Mutating a nanobody against the RGS domain of RGS2

The target is the RGS domain of human Regulator of G-protein signaling 2.

Target sequence: AFDELLASKYGLAAFRAFLKSEFCEENIEFWLACEDFKKTKSPQKLSSKARKIYTDFIEKEAPKEINIDFQTKTLIAQNIQEATSGCFTTAQKRVYSLMENNSYPRFLESEFYQDLC

Starting nanobody, with both chains numbered sequentially: QVQLVESGGALVQPGGSLRLSCAASGFISGNTILRWYRQAPGKEREWVAGILMIGHRTSYEDSVEGRFTISRDDARNTVYLQMNSLKPEDTAVYYCTKSDYFRNLGPTDEYWGQGTQVTVSS

Folding the sequences together gives this model.
């Protein structure tokens, strides 16, 4: 299952390589950045990581802009001014769903998955 | 309607260089991905390199990174694969593909060329 793939060291590496071949690696990079963000305990580090995630993945014309709706982007923009651990949760779930529904089925038919098995 | 014509395949010695061309007919937009795949005899096809037209984004499979360079000539609707430091394991039929790109969703509607043979041998 997709959750087991992301929990596997070798599975995750193969999936990242697959996404690289499809120009969709920002999805997994964002998801992983959000996982790291949720583990951050320091308020100072939380604020800096939130802004980094925002500038890399969320703001308009970000270098690794993810595919989320305008309402979600707007809420993130408001919430990063006083970032909490949950400020990316909706976006993270959206990106997880995009990968599971679009990239994951193609990955299972790819040489990247066959090399993993 | 879309046609892709690969050319430039040849026999070269190890350490040599070769440039492949992929000429595309039809419309190419910023939302187009062109990718190179290769298939050695008796093996499965594998991805080699790609270019996303918007932003001139390129990506390479690890074993060719640093040796292969993908580039484009917009005026001729042509994408090139410059292959340097060629090794016997690079021997394969090389295919060019074209897909429509939907950001974060990936490629769709993949079209394939006929392939061009690259042989690296003494």
């Amino acid at each position: 299952a997709f959750d087991e793939l992301l929990a596997s060291k070798y599975g995750l590496a193969a999936f990242r390589a697959f996404l690289k071949s499809e120009f969709c690696e920002e999805n997994i990079e964002f998801w992983l950045a959000c996982e790291d963000f949720k583990k951050t305990k320091s308020p100072q580090k939380l604020s800096s990581k939130a802004r980094k995630i925002y500038t890399d993945f969320i703001e308009k014309e970000a270098p690794k802009e993810i595919n989320i709706d305008f309402q979600t982007k707007t809420l993130i923009a408001q919430n990063i001014q006083e970032a909490t651990s949950g400020c990316f949760t909706t976006a993270q779930k959206r990106v997880y769903s995009l990968m599971e529904n679009n990239s994951y089925p193609r990955f299972l038919e790819s040489e990247f998955y066959q090399d993993l098995c | 309607q879309v046609q892709l014509v690969e050319s430039g395949g040849a026999l070269v010695q190890p350490g040599g260089s070769l440039r492949l061309s992929c000429a595309a007919s039809g419309f190419i937009s910023g939302n187009t991905i062109l990718r190179w795949y290769r298939q050695a005899p008796g093996k499965e096809r594998e991805w080699v390199a790609g270019i996303l037209m918007i932003g001139h984004r390129t990506s390479y499979e690890d074993s060719v990174e640093g040796r292969f360079t993908i580039s484009r000539d917009d005026a001729r609707n042509t994408v090139y694969l410059q292959m340097n430091s060629l090794k016997p394991e690079d021997t394969a039929v090389y295919y060019c593909t074209k897909s429509d790109y939907f950001r974060n969703l990936g490629p769709t509607d993949e079209y394939w060329g006929q392939g061009t043979q690259v042989t690296v041998s003494s």

All structures and outcomes here come from computation, and none from measurement.

1. The first mutant combines p.Ile33Val in CDR1 with p.Asn104Tyr in CDR3. Ile33 rests against target Phe23, while Asn104 hydrogen-bonds to target Glu26, Asn27 and the backbone of Glu65 and Asn67. The takeaway for this pair is that predicted binding deteriorates. The mutant cannot be placed reliably on the target, so its contacts are unknown. A tyrosine ring may fit poorly in that polar site, but the shorter valine could also be responsible. The starting nanobody remains the working design.

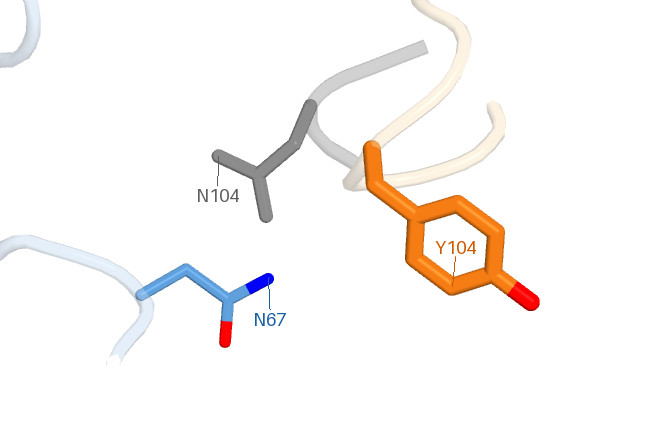
The p.Asn104Tyr site near target Asn67, with the old binder laid onto the new pose, the old side chain gray, the new one orange and the target blue. The close-ups each come from a single predicted structure, whose polar contacts are dashed; a bond that most other predictions lack is treated as absent in the text.

2. Next come p.Ile51Tyr in CDR2 and p.Asn104Lys. Ile51 only grazes target Phe23, whereas Asn104 holds its hydrogen-bond network and leans on target Ile66. Against the working design, this mutant is predicted to bind far more weakly. No dependable pose emerges, though a long, charged lysine plausibly cannot reproduce the bonds of a compact amide. Both mutations are dropped.

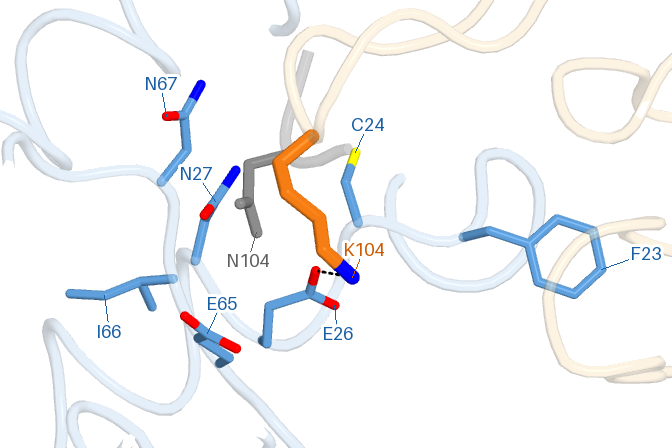
The p.Asn104Lys site among target Phe23, Glu26, Asn27, Glu65, Ile66 and Asn67.

3. Now p.Ile51Tyr is tested alone, at the fringe of target Phe23. This mutation leaves modelled binding about as it is. Tyrosine likewise just brushes Phe23, and binder Leu105 picks up a contact with target Asn102. Because the tyrosine is tolerated, the previous large loss probably traces to Lys104. The working design is unchanged.

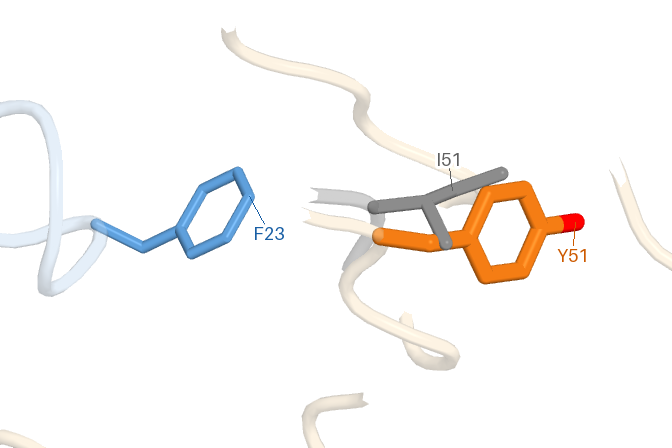
The p.Ile51Tyr site beside target Phe23.

4. This mutant changes CDR3 neighbours with p.Arg103Leu and p.Asn104Gly. Arg103 scarcely reaches target Glu65 and Asn67, while Asn104 links that loop to the helix bearing target Glu26 and Asn27. Taken together, the mutations are predicted to tighten binding, and both enter the working design. Leu103 lies against target Asn67 and hydrogen-bonds to it through its own backbone. Gly104 keeps only the backbone bond to target Asn27, and binder Leu105 meets target Asn102. The asparagine's side-chain bonds thus appear dispensable. A small, flexible residue may let the loop settle where tyrosine or lysine would crowd it, although leucine's share of the gain cannot be separated.

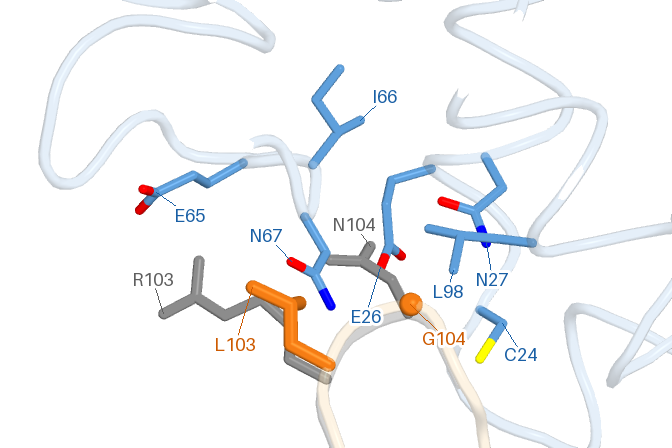
The p.Arg103Leu and p.Asn104Gly sites with target Glu26, Asn27, Glu65, Ile66 and Asn67.

5. Further along CDR3, p.Leu105Phe replaces a leucine whose side chain touches target Asn102 and whose backbone bonds to target Arg106. With this mutation, computed binding holds steady. Phenylalanine preserves both contacts and reaches target Leu98, while framework Glu46 loses touch with target Glu111. Leucine seems to supply enough nonpolar surface already, and it stays.

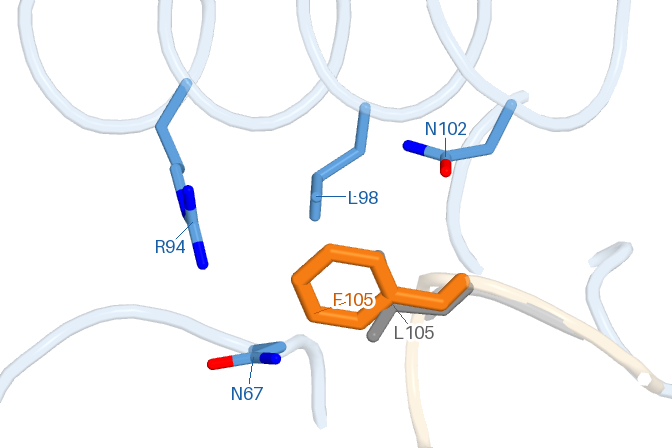
The p.Leu105Phe site with target Asn67, Arg94, Leu98 and Asn102.

6. The mutation p.Gly106Asn adds a side chain where CDR3 only skims target Glu22, Cys24 and Arg106. The takeaway here is that predicted binding hardly moves. The asparagine hydrogen-bonds to target Glu22, Ser103 and Arg106, and binder Arg35 gains a salt bridge to Glu22. However, binder Tyr101 loses its bond to the target Phe23 backbone, and binder Leu103 no longer rests on target Asn67. Those losses, plus the cost of stripping water from polar groups, may cancel the gains. Gly106 is retained.

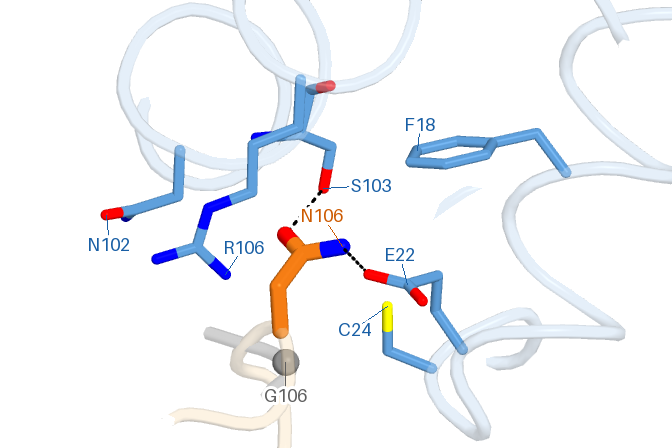
The p.Gly106Asn site with target Glu22, Cys24, Ser103 and Arg106.

7. In CDR2, p.Arg57Pro removes an arginine that lies against target Phe23 and forms a salt bridge with target Glu25. Set side by side, mutant and working design are expected to bind about equally. Proline keeps the Phe23 contact without the charge pair. Binder Leu52 also parts from Phe23, and the binder's Glu65 loses its salt bridge to target Lys20. These bridges probably contribute little, as is common where water competes for the charges. Arg57 stays.

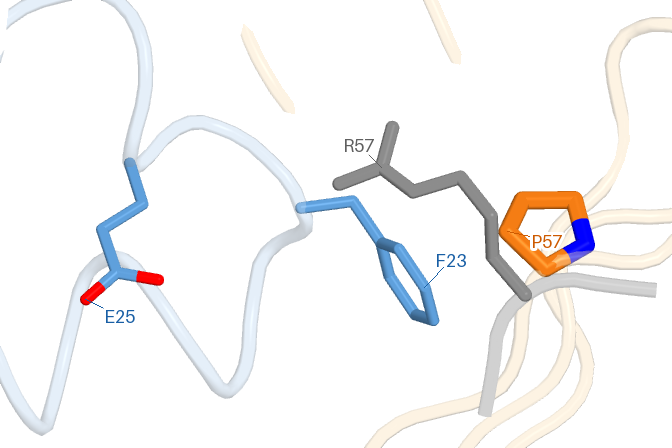
The p.Arg57Pro site with target Phe23 and Glu25.

8. Back in CDR3, p.Tyr101Trp accompanies p.Leu103Lys. Tyr101 contacts target Phe23 and hydrogen-bonds to its backbone, while Leu103 sits against target Asn67. The pair strengthens predicted binding and is carried forward. Trp101 still covers Phe23 but bonds to the backbone of target Glu22 instead. Lys103 keeps the main-chain bond to Asn67 and adds a hydrogen bond to the backbone of target Glu65. The broader ring may fit Phe23 better, and lysine may suit the acidic surroundings, but this mutant cannot apportion the credit.

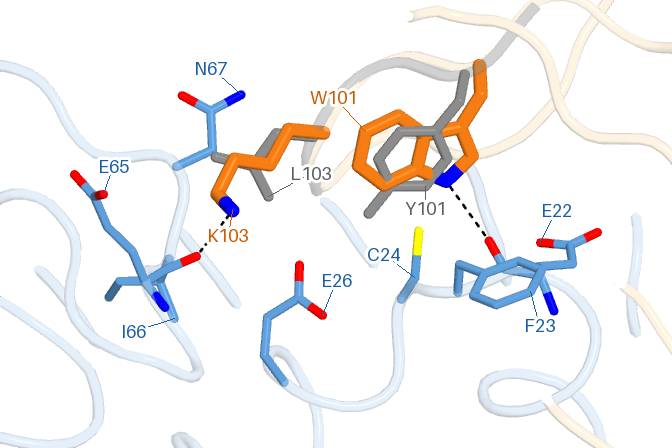
The p.Tyr101Trp and p.Leu103Lys sites with target Glu22, Phe23, Glu26, Glu65 and Asn67.

9. In CDR1, p.Ile33Leu reshapes another side chain touching target Phe23. Taken alone, it gives slightly tighter modelled binding, and it joins the working design. Leu33 still meets Phe23, framework Trp47 gains contact with target Lys20, and binder Arg57 loses its salt bridge to target Glu25. Leucine branches farther from the backbone than isoleucine or valine, which may ease its fit against the ring.

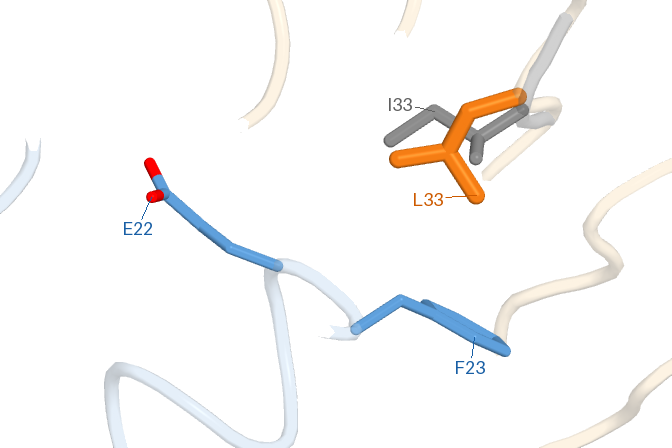
The p.Ile33Leu site with target Glu22 and Phe23.

10. This mutant pairs p.Met53Ile in CDR2 with p.Leu105Ile. Met53 has no consistent target partner, while Leu105 now touches target Leu98 and Asn102 and bonds to target Arg106. With these mutations, predicted binding holds steady. Ile53 makes no lasting contact either, and Ile105 keeps Asn102 and the backbone bond but lets go of Leu98. Framework Glu44 also comes near the like-charged target Asp115. The Leu98 contact appears optional, and neither mutation is kept.

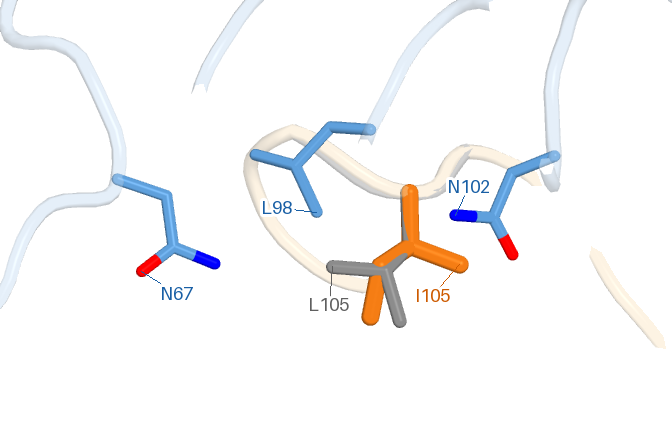
The p.Leu105Ile site with target Asn67, Leu98 and Asn102.

11. Here p.Leu105Ile returns with p.His56Ser, which alters a CDR2 residue lacking any stable target contact. Leu105 starts with the same partners as before. The takeaway is that computed binding is essentially unchanged. Ser56 finds no regular partner, and Ile105 again gives up target Leu98. Leucine, isoleucine and phenylalanine may be interchangeable here because each preserves the contact with target Asn102 and the backbone bond to target Arg106. The working design stands.

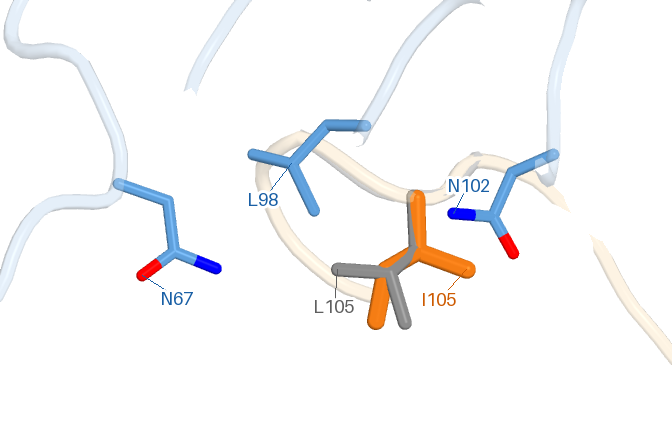
The p.Leu105Ile site in this mutant, with target Asn67, Leu98 and Asn102.

12. The reversion p.Trp101Tyr comes with p.Phe102Ile in CDR3. Trp101 engages target Phe23 and the Glu22 backbone, whereas binder Phe102 has no persistent contact. Compared with the working design, the mutant is predicted to bind slightly more weakly, and it is set aside. Tyr101 moves the hydrogen bond back to the Phe23 backbone, and Ile102 remains unengaged. Binder Lys103 switches its salt bridge from target Glu65 to Glu26, and binder Trp47 loses target Lys20. This fits a modest preference for tryptophan, although Phe102 could matter by shaping the loop.

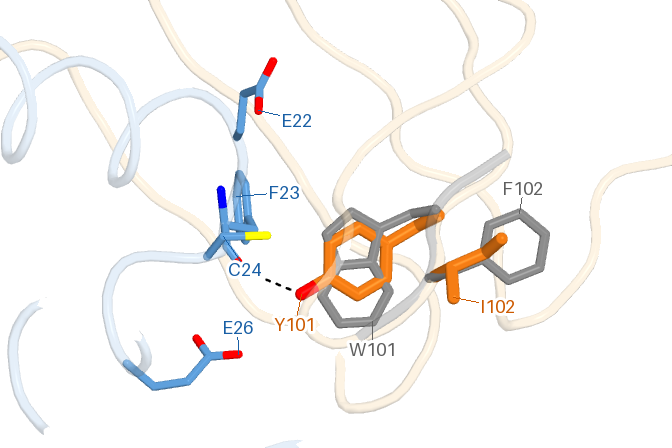
The p.Trp101Tyr and p.Phe102Ile sites with target Glu22, Phe23, Cys24 and Glu26.

13. Now p.Met53Ile is tested by itself, at a position with no regular hold on the target. It leaves expected binding much as it is. Isoleucine gains no steady contact, while elsewhere binder Lys103 trades its salt bridge with target Glu65 for a bond to that residue's backbone. Position 53 seems to matter little to the interface, and methionine stays.

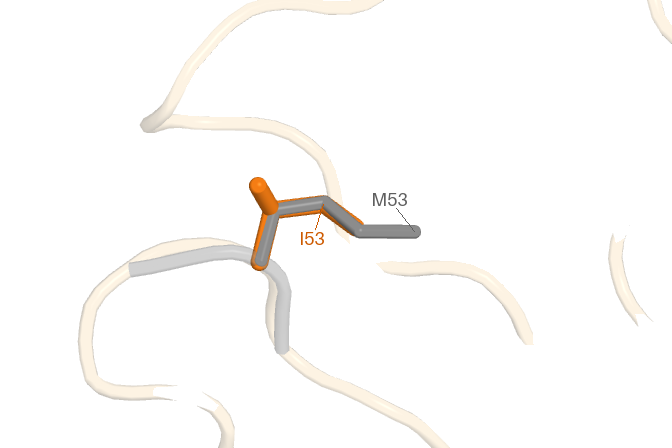
The p.Met53Ile site, with no target residue near enough to draw.

14. In CDR3, p.Asp100Leu is combined with p.Lys103Leu. Asp100 has no stable target partner, while Lys103 pairs with target Glu65 and bonds through its backbone to target Asn67. By prediction, this mutant may well bind as tightly as the working design, and it is not adopted. Leu100 makes no steady contact. Leu103 gives up the salt bridge but keeps the backbone bond and rests on Asn67. Unless the two changes offset each other, the positive charge is unnecessary, which hints that Trp101 mattered more than Lys103 in mutant 8.

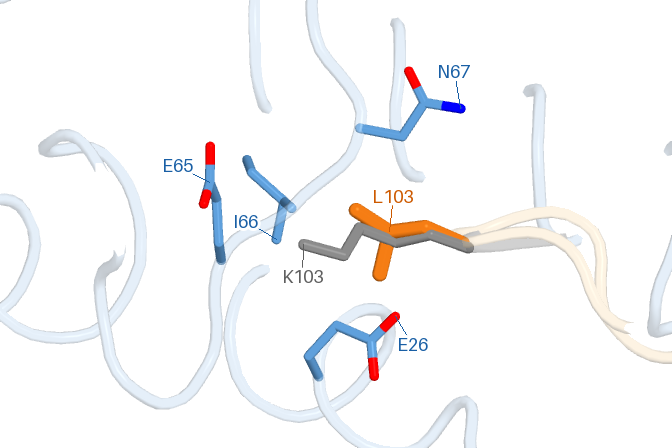
The p.Lys103Leu site with target Glu26, Glu65, Ile66 and Asn67.

The best design overall is mutant 9, which carries p.Ile33Leu, p.Tyr101Trp, p.Arg103Lys and p.Asn104Gly relative to the start. It is predicted to bind far better than the starting nanobody, with a confidently modelled interface.

Final sequence: QVQLVESGGALVQPGGSLRLSCAASGFISGNTLLRWYRQAPGKEREWVAGILMIGHRTSYEDSVEGRFTISRDDARNTVYLQMNSLKPEDTAVYYCTKSDWFKGLGPTDEYWGQGTQVTVSS

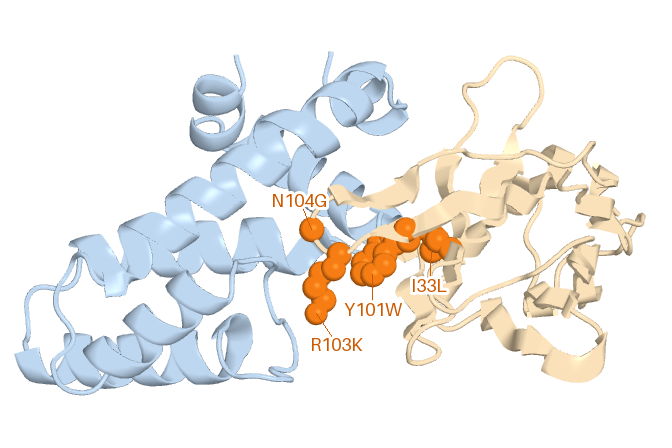
The whole final complex, with the target pale blue, the binder pale orange and the side chains that differ from the start as orange spheres.

The predictions favor a binder that surrounds target Phe23 with nonpolar surface. Binder Leu33, Leu52, Arg57, Ser59 and Trp101 all meet that residue, with leucine slightly preferred at 33 and tryptophan probably preferred at 101. The framework supplies a second patch, untested by mutation, where Trp47 lies against target Lys20, Ser21 and Phe112, and binder Asp62 pairs with Lys20.

In CDR3, the favored design makes backbone hydrogen bonds from binder positions 103, 104 and 105 to target Asn67, Asn27 and Arg106, respectively. The models accept lysine or leucine at 103, glycine at 104, and leucine, isoleucine or phenylalanine at 105. They argue against large residues at 104, most clearly lysine and possibly tyrosine. They also give little reason to pursue polar contacts for their own sake, since neither adding hydrogen bonds at binder position 106 nor removing the salt bridge at 57 appreciably shifts predicted binding.